The target was a nuclear transport factor 2 family protein from Actinomycetota, and the sequence used may represent one domain of it. Its binding site comprised an exposed strand near the C-terminus, together with neighbouring loops and part of a helix.

Target sequence: MPIPSCKDRRVPPMHTQESRMSHHDDLEAIRQLKARYFRFMDTKDWEGLASVFTTDVHIDMTGEGGGVTESVETYLPFLIAQIGEVTTVHHGHMSEIGFDGDDRAHGIWAMEDELWWPEGSPLRHLHGYGHYHETYRREPQGWLISSMTLTRLTRLIEFA

Starting design, a 68-residue minibinder: EALRVTLYFGDPGESKLMAFIHKLLLRGYYKDDDDDDDDDDDDDGYFTDEDREKLEEMAEEIEEKKRR

The two are predicted to dock like this:
């Protein structure tokens, strides 16, 4: 009696099957990567936050009134200056992630944030909605964010 | 009095207001002792009465356009 095993069936081309299995695990890894970004940001864990980016990360803050940085080393001091003393909560949702080969990916995340500034600041509170637009690159230590842009749909801003 | 503004995607004043806000926030963080804005409240005065008046004008213009 022949064994009705999947070993006797013609296996689809290796790239097709391996790509499907690889992208399933990669998808979860990227989702957890972005979850760590939010947690490190909001808990002010700057070393943890640096670890989610490629060294050469491209971050475009022009939609926020800021500039463009081309490395984590230049980005992080600006970020700390902006929110180091600010209470922040960032949440991301409903990710749309696609793969551009084995080592590259892109994603769009719906997001919401709330920020509360300390006494003496020109701002008091911001509640906003928008989207993160990101790319990811596989590095030896795992998937990392290689570019990030935040676009805004709405902002409710309260000034001091 | 609390001043509030709501910005929507594509509002004509959005980029200008956000640029001004970021300038104010950076001024406070990177305060230069040599720069001395000479506001009489200068120990914590990176947000001056003139800055607030400008913000109020920008916010009122944006809010007026929304009530149409």
């Amino acid at each position: 009696m022949p064994i009705p095993s999947c070993k006797d069936r013609r296996v689809p081309p290796m790239h097709t099957q391996e790509s499907r299995m690889s992208h399933h695990d990669d998808l979860e890894a990227i989702r957890q990567l972005k979850a760590r970004y939010f947690r490190f940001m909001d808990t002010k864990d700057w070393e943890g936050l640096a670890s989610v980016f490629t060294t050469d990360v491209h971050i475009d803050m022009t939609g926020e009134g800021g500039g463009v940085t081309e490395s984590v080393e230049t980005y992080l001091p600006f970020l700390i200056a902006q929110i180091g003393e600010v209470t922040t909560v960032h949440h991301g949702h409903m990710s749309e992630i696609g793969f551009d080969g084995d080592d590259r990916a892109h994603g769009i995340w719906a997001m919401e944030d709330e920020l509360w500034w300390p006494e003496g600041s020109p701002l008091r509170h911001l509640h906003g909605y928008g989207h993160y637009h990101e790319t990811y690159r596989r590095e030896p230590q795992g998937w990392l964010i290689s570019s990030m842009t935040l676009t805004r749909l709405t902002r409710l801003i309260e000034f001091a | 009095e609390a001043l509030r503004v709501t910005l929507y995607f594509g509002d004509p004043g959005e980029s200008k207001l956000m640029a001004f806000i970021h300038k104010l926030l950076l001024r406070g963080y990177y305060k230069d002792d040599d720069d001395d804005d000479d506001d009489d409240d200068d120990d914590d005065g990176y947000f001056t009465d003139e800055d607030r008046e400008k913000l109020e004008e920008m916010a009122e213009e944006i809010e007026e356009k929304k009530r149409r």

Nothing was tested in the laboratory, and all structures and effects on binding were computed.

In the starting design, the binder's strand paired with the target's strand, backbone to backbone, from Leu153 to Phe159. The binder's first helix lay across the target's Glu64, Gly65, Ala81, Gln82, Trp117, Pro122 and Leu123. A binder loop rested against the target's Ser121 and Pro122, and the second helix reached the target's Phe159 and Ala160. Each round made one edit to the best design so far, which was replaced only when the variant was predicted to be better.

Round 1 tested Tyr46Leu, whose interface was predicted to be about as good as that of the starting design. The binder's loop tyrosine had rested on the target's Ser121 and Pro122, whereas the shorter leucine made no lasting contact. The binder's neighbouring Phe47 gained a contact with the target's Ala160. The tyrosine ring appeared dispensable.

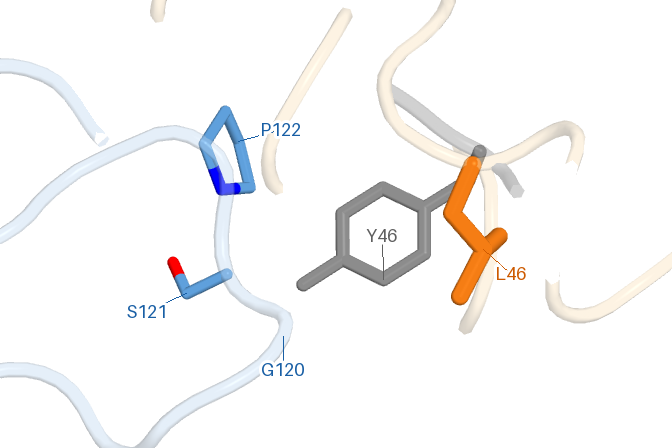
Tyr46Leu beside the target's Gly120, Ser121 and Pro122, with the old side chain in gray, the new one in orange and target residues in blue. Here and below, any dashes link polar atoms that lie close in one sampled model; some don't hold up in repeat predictions, and the text doesn't count them.

In round 2, Phe47Met left the binder's predicted hold on the target essentially as it was. Both side chains lay against the target's Pro122 from the binder's loop. Methionine is nonpolar and flexible, and could cover the proline ring without being aromatic.

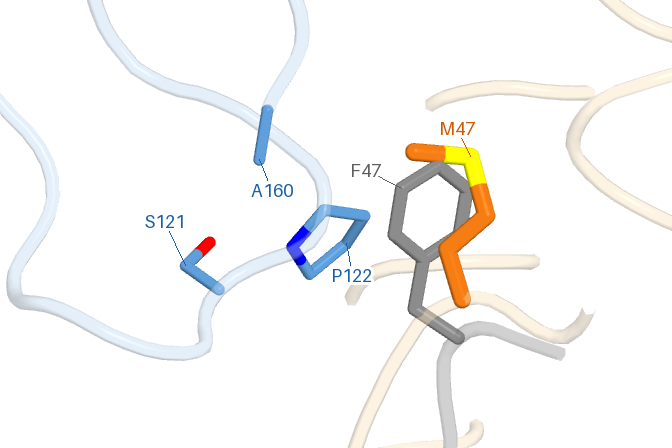
Phe47Met with the target's Ser121, Pro122 and Ala160.

The round 3 variant, Tyr29Phe, behaved in the model as a binder equivalent to the best design so far. With or without its hydroxyl, this ring in the first helix contacted the target's Ala81, suggesting that the hydroxyl added little. The binder's Phe47 again reached the target's Ala160.

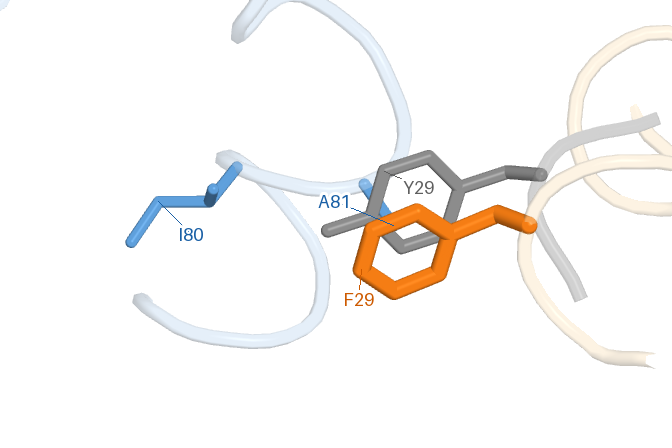
Tyr29Phe with the target's Ile80 and Ala81.

Round 4 introduced Phe47Asp, and the predicted interface was about equal to that of the best design so far. The small, charged aspartate gave up the phenylalanine's contact with the target's Pro122 and found no other partner. In this background, that loop contact seemed to contribute little.

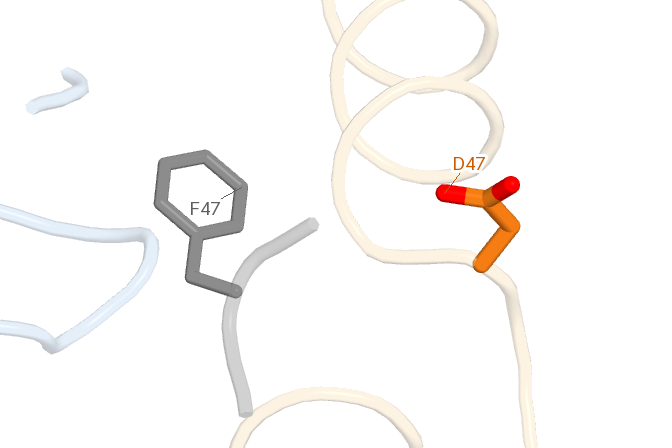
Phe47Asp, with the old binder laid onto the new pose and no target residue close enough to be drawn.

In round 5, Leu26Thr tightened the predicted hold and was carried forward. The leucine, in the first helix, had made no stable contact with the target, but threonine settled against the target's Phe78. The binder's Tyr29 also reached Phe78, and its Phe47 reached the target's Ala160, while its His22 lost a hydrogen bond to the target's Gln82. The smaller side chain may have let the helix sit more snugly on Phe78, outweighing the lost bond.

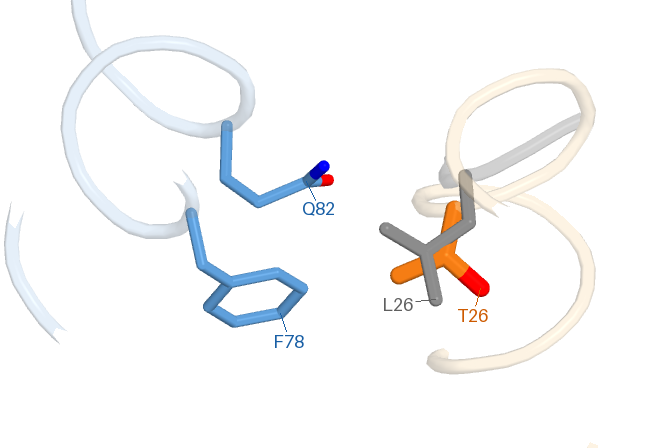
Leu26Thr with the target's Phe78 and Gln82.

The round 6 variant, Glu14Lys, was predicted to be a severely compromised binder relative to the best design so far. Glutamate in the first helix had formed a salt bridge with the target's Arg155. Lysine put a positive charge beside that same arginine, and the switch from attraction to repulsion probably accounted for the large loss.

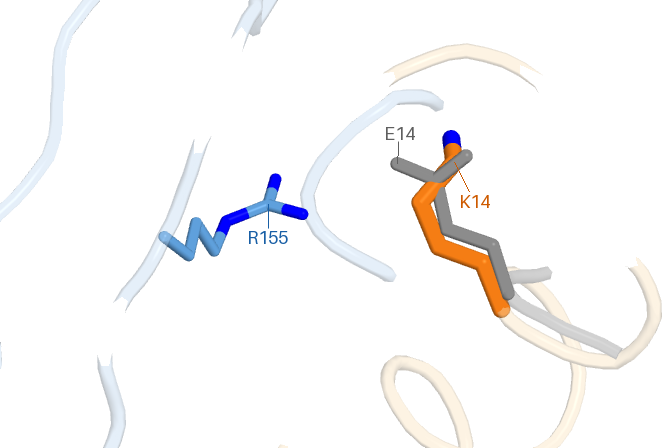
Glu14Lys with the target's Arg155.

Round 7 tested Ser15Leu, which gave a worse predicted interface than the best design so far. Serine in the first helix had no regular partner, and leucine added a contact with the target's Gly63. However, the binder's Phe9 lost its side-chain contact with the target's Leu153, and its Thr26 came away from the target's Phe78. The added bulk may have nudged the binder off more useful nonpolar surfaces.

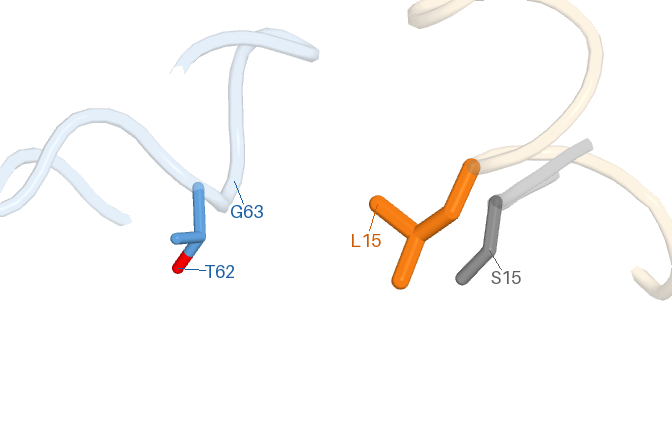
Ser15Leu with the target's Thr62 and Gly63.

In round 8, His22Val loosened the predicted hold. Histidine in the first helix had lain over the target's Gly65 and Gly66, while valine touched Gly65, Phe78 and Gln82. The binder's Thr26 gained the target's Ala81 and Gln82, and its Phe47 gained Ser121. Against this, the binder's Phe9, Leu25 and Tyr29 lost their packing on the target's Leu153, Leu123 and Phe78, respectively. A flat ring probably suited the glycine loop better than a branched side chain, which appeared to reseat the helix.

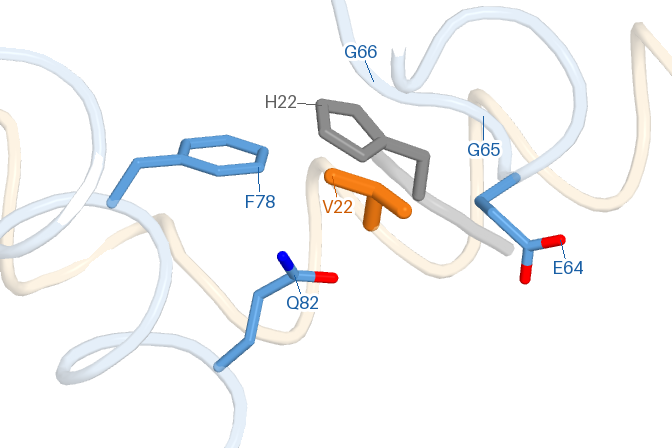
His22Val with the target's Glu64, Gly65, Gly66, Phe78 and Gln82.

The round 9 variant, Ala19Gln, was modelled as a binder on a par with the best design so far. Both residues only grazed the target's Gly65 from the first helix, so the longer, polar side chain found nothing new to engage.

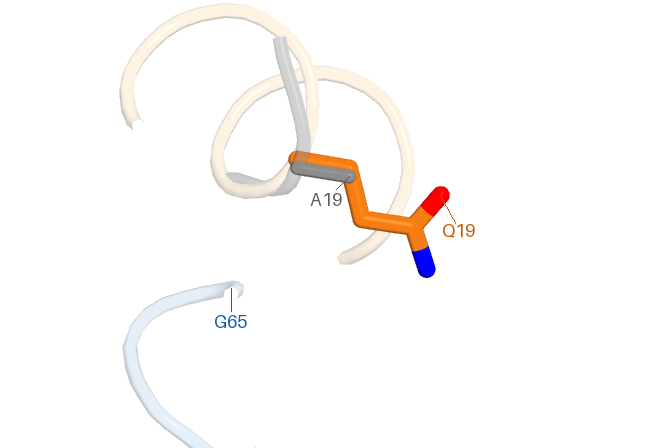
Ala19Gln with the target's Gly65.

Round 10 introduced Phe47Val, and the predicted interface was worse than that of the best design so far. The binder's phenylalanine now spanned the target's Pro122 and Ala160, and valine kept only Pro122. The shorter reach may have mattered in this background, although aspartate had earlier lost contact altogether without a penalty.

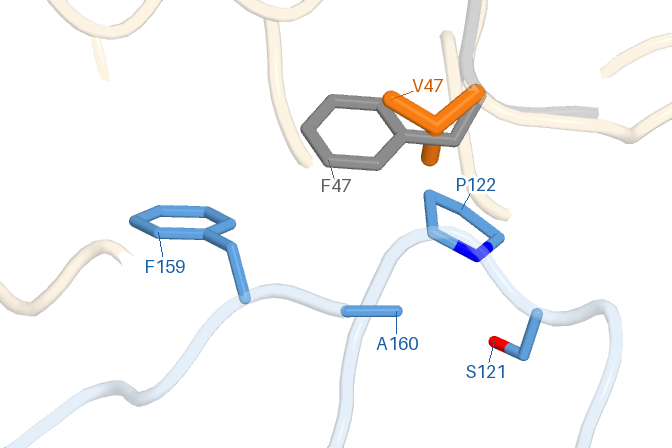
Phe47Val with the target's Ser121, Pro122, Phe159 and Ala160.

In round 11, Val5Leu left the binder with a looser predicted hold. This strand position kept its backbone hydrogen bonding to the target's Ile157 but no longer packed against Phe159. The binder's Leu25 and Phe47 also lost the target's Leu123 and Ala160, respectively, while its Tyr29 gained Pro77. Valine branches close to the backbone and favors strands, and it probably fitted this space better than the longer leucine.

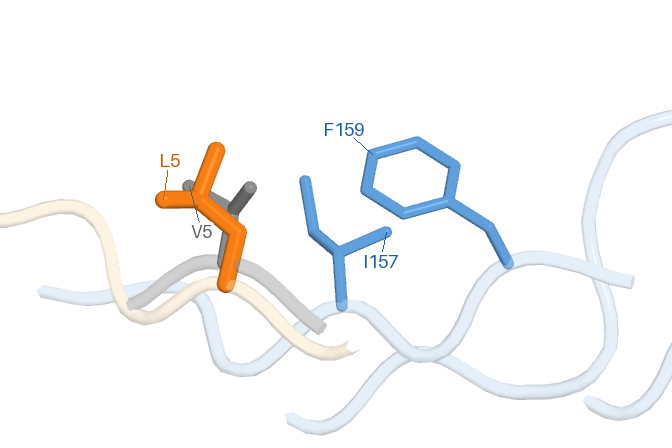
Val5Leu with the target's Ile157 and Phe159.

The round 12 variant, Phe47Ser, behaved computationally as a poorer binder than the best design so far. Serine reached neither the target's Pro122 nor its Ala160, although the binder's His22 gained a contact with the target's Phe78. The result resembled that for valine, but the neutral aspartate edit argued against a general need for a large nonpolar residue here.

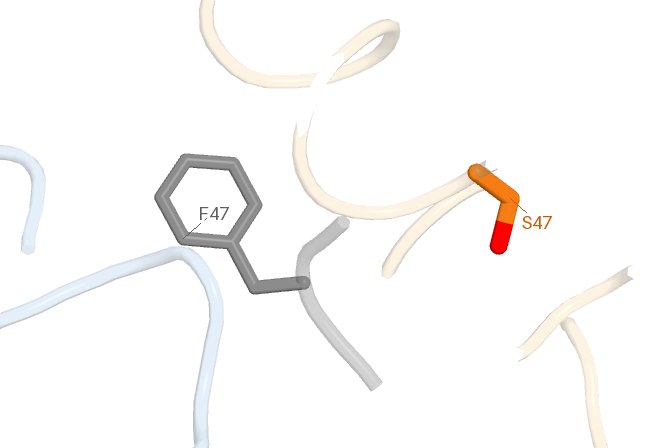
Phe47Ser, with the old binder laid onto the new pose and no target residue near enough to be drawn.

Round 13 tested Ala59Val, whose interface was predicted to be better than that of the best design so far, and it was kept alongside Leu26Thr. Alanine in the second helix had made no lasting target contact, and valine just brushed the target's Phe159. The extra nonpolar bulk may have filled space beside that ring or steadied the binder, but so light a contact did not fully explain the gain.

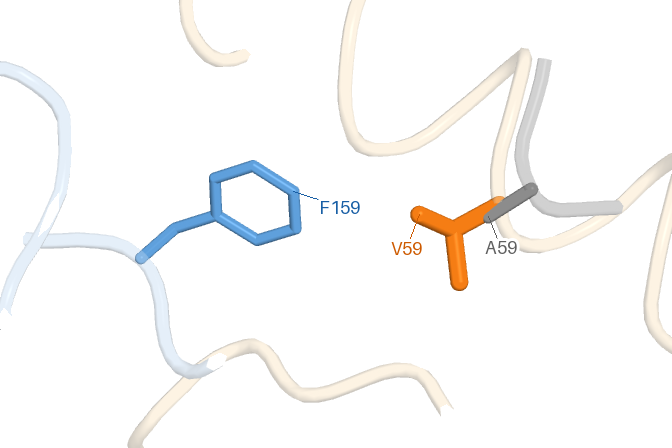
Ala59Val with the target's Phe159.

In round 14, Leu7Asp made the predicted hold far looser. Leucine in the binder's strand had paired its backbone with the target's Arg155 and lain against that residue. Aspartate kept both interactions, adding a salt bridge to Arg155 and a backbone hydrogen bond to the target's Thr154. However, the binder's Glu14 lost its own salt bridge to Arg155, and its Thr6 and Phe47 lost the target's Leu156 and Ala160, respectively. The aspartate probably competed with Glu14 for the arginine while placing a charge, costly to bury, where a nonpolar strand residue had been.

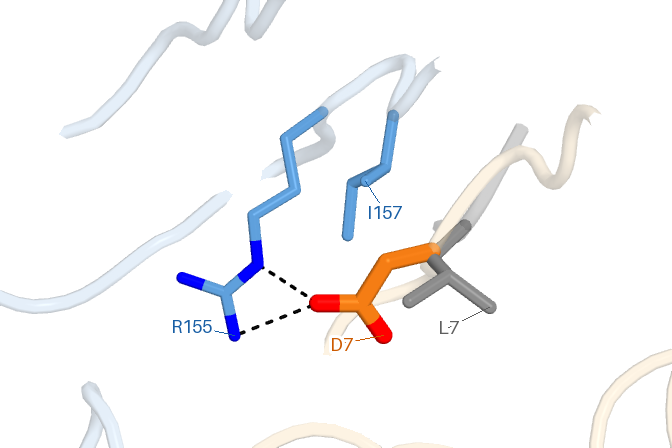
Leu7Asp with the target's Arg155 and Ile157.

The round 15 variant, Arg4Thr, was predicted to bind about as well as the best design so far. Threonine in the strand still touched the target's Glu158 but could not form the arginine's salt bridge to it, and the binder's Thr6 lost contact with the target's Leu156. This charge pair seemed expendable, perhaps because water screened it or because threonine's preference for strands compensated.

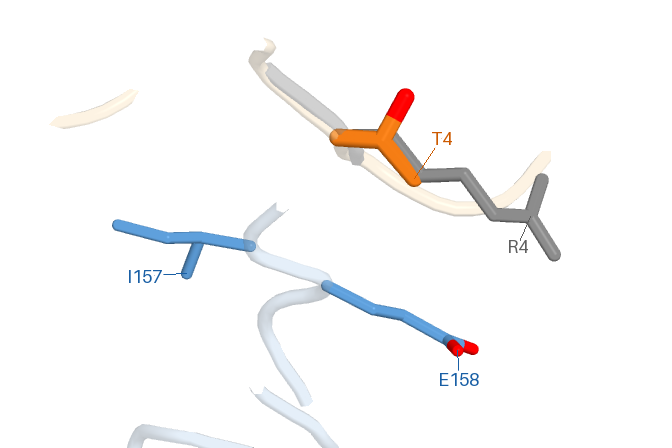
Arg4Thr with the target's Ile157 and Glu158.

Round 16 applied Ala19Gln to the design now carrying Val59, and the predicted interface was about equal to that of the best design so far. As before, either side chain only skimmed the target's Gly65, consistent with a tolerant position at the rim of the site.

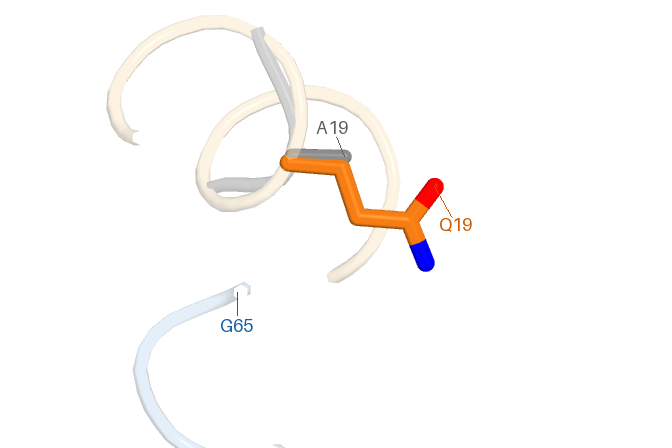
Ala19Gln shown with the target's Gly65.

In round 17, Leu55Ile left the predicted hold much as it was. Both isomers reached from the second helix to the target's Phe159, suggesting that the ring accepted either nonpolar shape. The binder's Thr6 lost the target's Leu156 without evident cost.

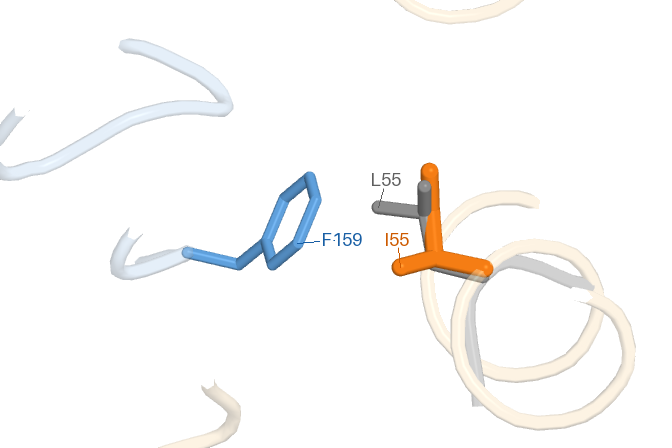
Leu55Ile with the target's Phe159.

The round 18 variant, Phe47Ser in the Val59 background, was modelled as a binder equivalent to the best design so far. Serine again gave up the target's Pro122 and Ala160, as it had in round 12, where the edit was penalized. The contacts did not explain the difference. The value of Phe47 may have depended on the rest of the binder, or may have been small enough to register inconsistently.

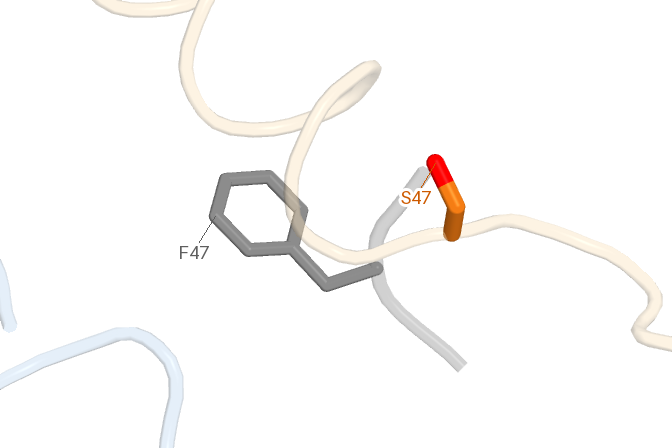
Phe47Ser in the Val59 background, with the old binder laid onto the new pose and no target residue close enough to be drawn.

Round 19 introduced Gly45Asn, and the predicted interface was comparable to that of the best design so far. The binder's loop glycine had no stable target contact, and asparagine only grazed the target's Gly120, apparently too lightly to matter.

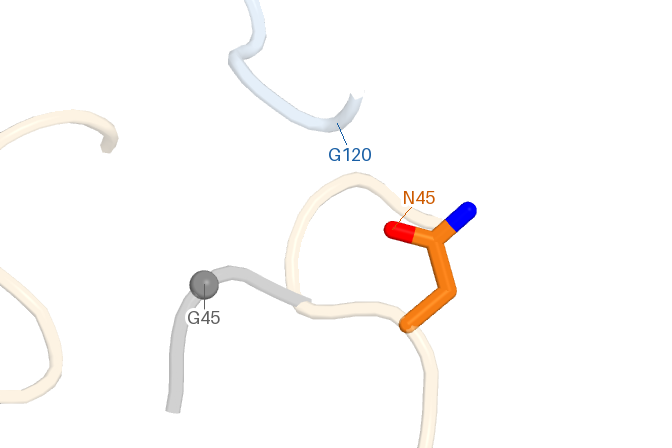
Gly45Asn with the target's Gly120, the old binder laid onto the new pose.

The best design overall was that of round 13, which carried Leu26Thr and Ala59Val. It was predicted to bind far better than the starting design, and its interface was modelled with confidence.

Final design: EALRVTLYFGDPGESKLMAFIHKLLTRGYYKDDDDDDDDDDDDDGYFTDEDREKLEEMVEEIEEKKRR

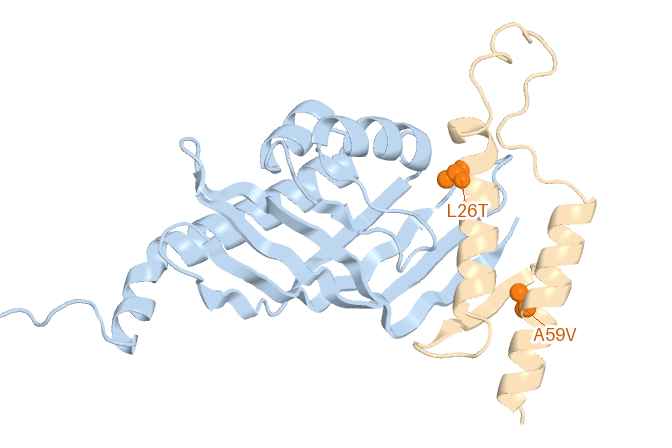
The whole final complex, with the target in pale blue, the binder in pale orange and the side chains that differ from the start as orange spheres.

Taken together, the predictions favored a binder whose Leu3, Val5, Leu7 and Phe9 paired with the target's strand from Phe159 back to Leu153. The target's Arg155 was best served by a glutamate at binder position 14 and a nonpolar leucine at position 7. Around the target's Phe159, the predictions favored compact valines at binder positions 5 and 59, with leucine or isoleucine at 55. Along the first helix, they favored a small residue at 15, the flat histidine ring over the target's glycine loop at 22, and threonine against the target's Phe78 at 26. The binder's Met18, Ile21, Leu24 and Leu25 supplied further nonpolar packing but were never varied.

Binder positions 4, 19, 29, 45 and 46 tolerated the edits tried, while position 47 gave mixed results and nothing there surpassed phenylalanine. The edits most strongly disfavored by the predictions were a positive charge beside the target's Arg155 and a competing acid at binder position 7. The predictions also disfavored leucine at binder positions 5 and 15 and valine at 22, each of which gained a contact but disturbed existing packing elsewhere.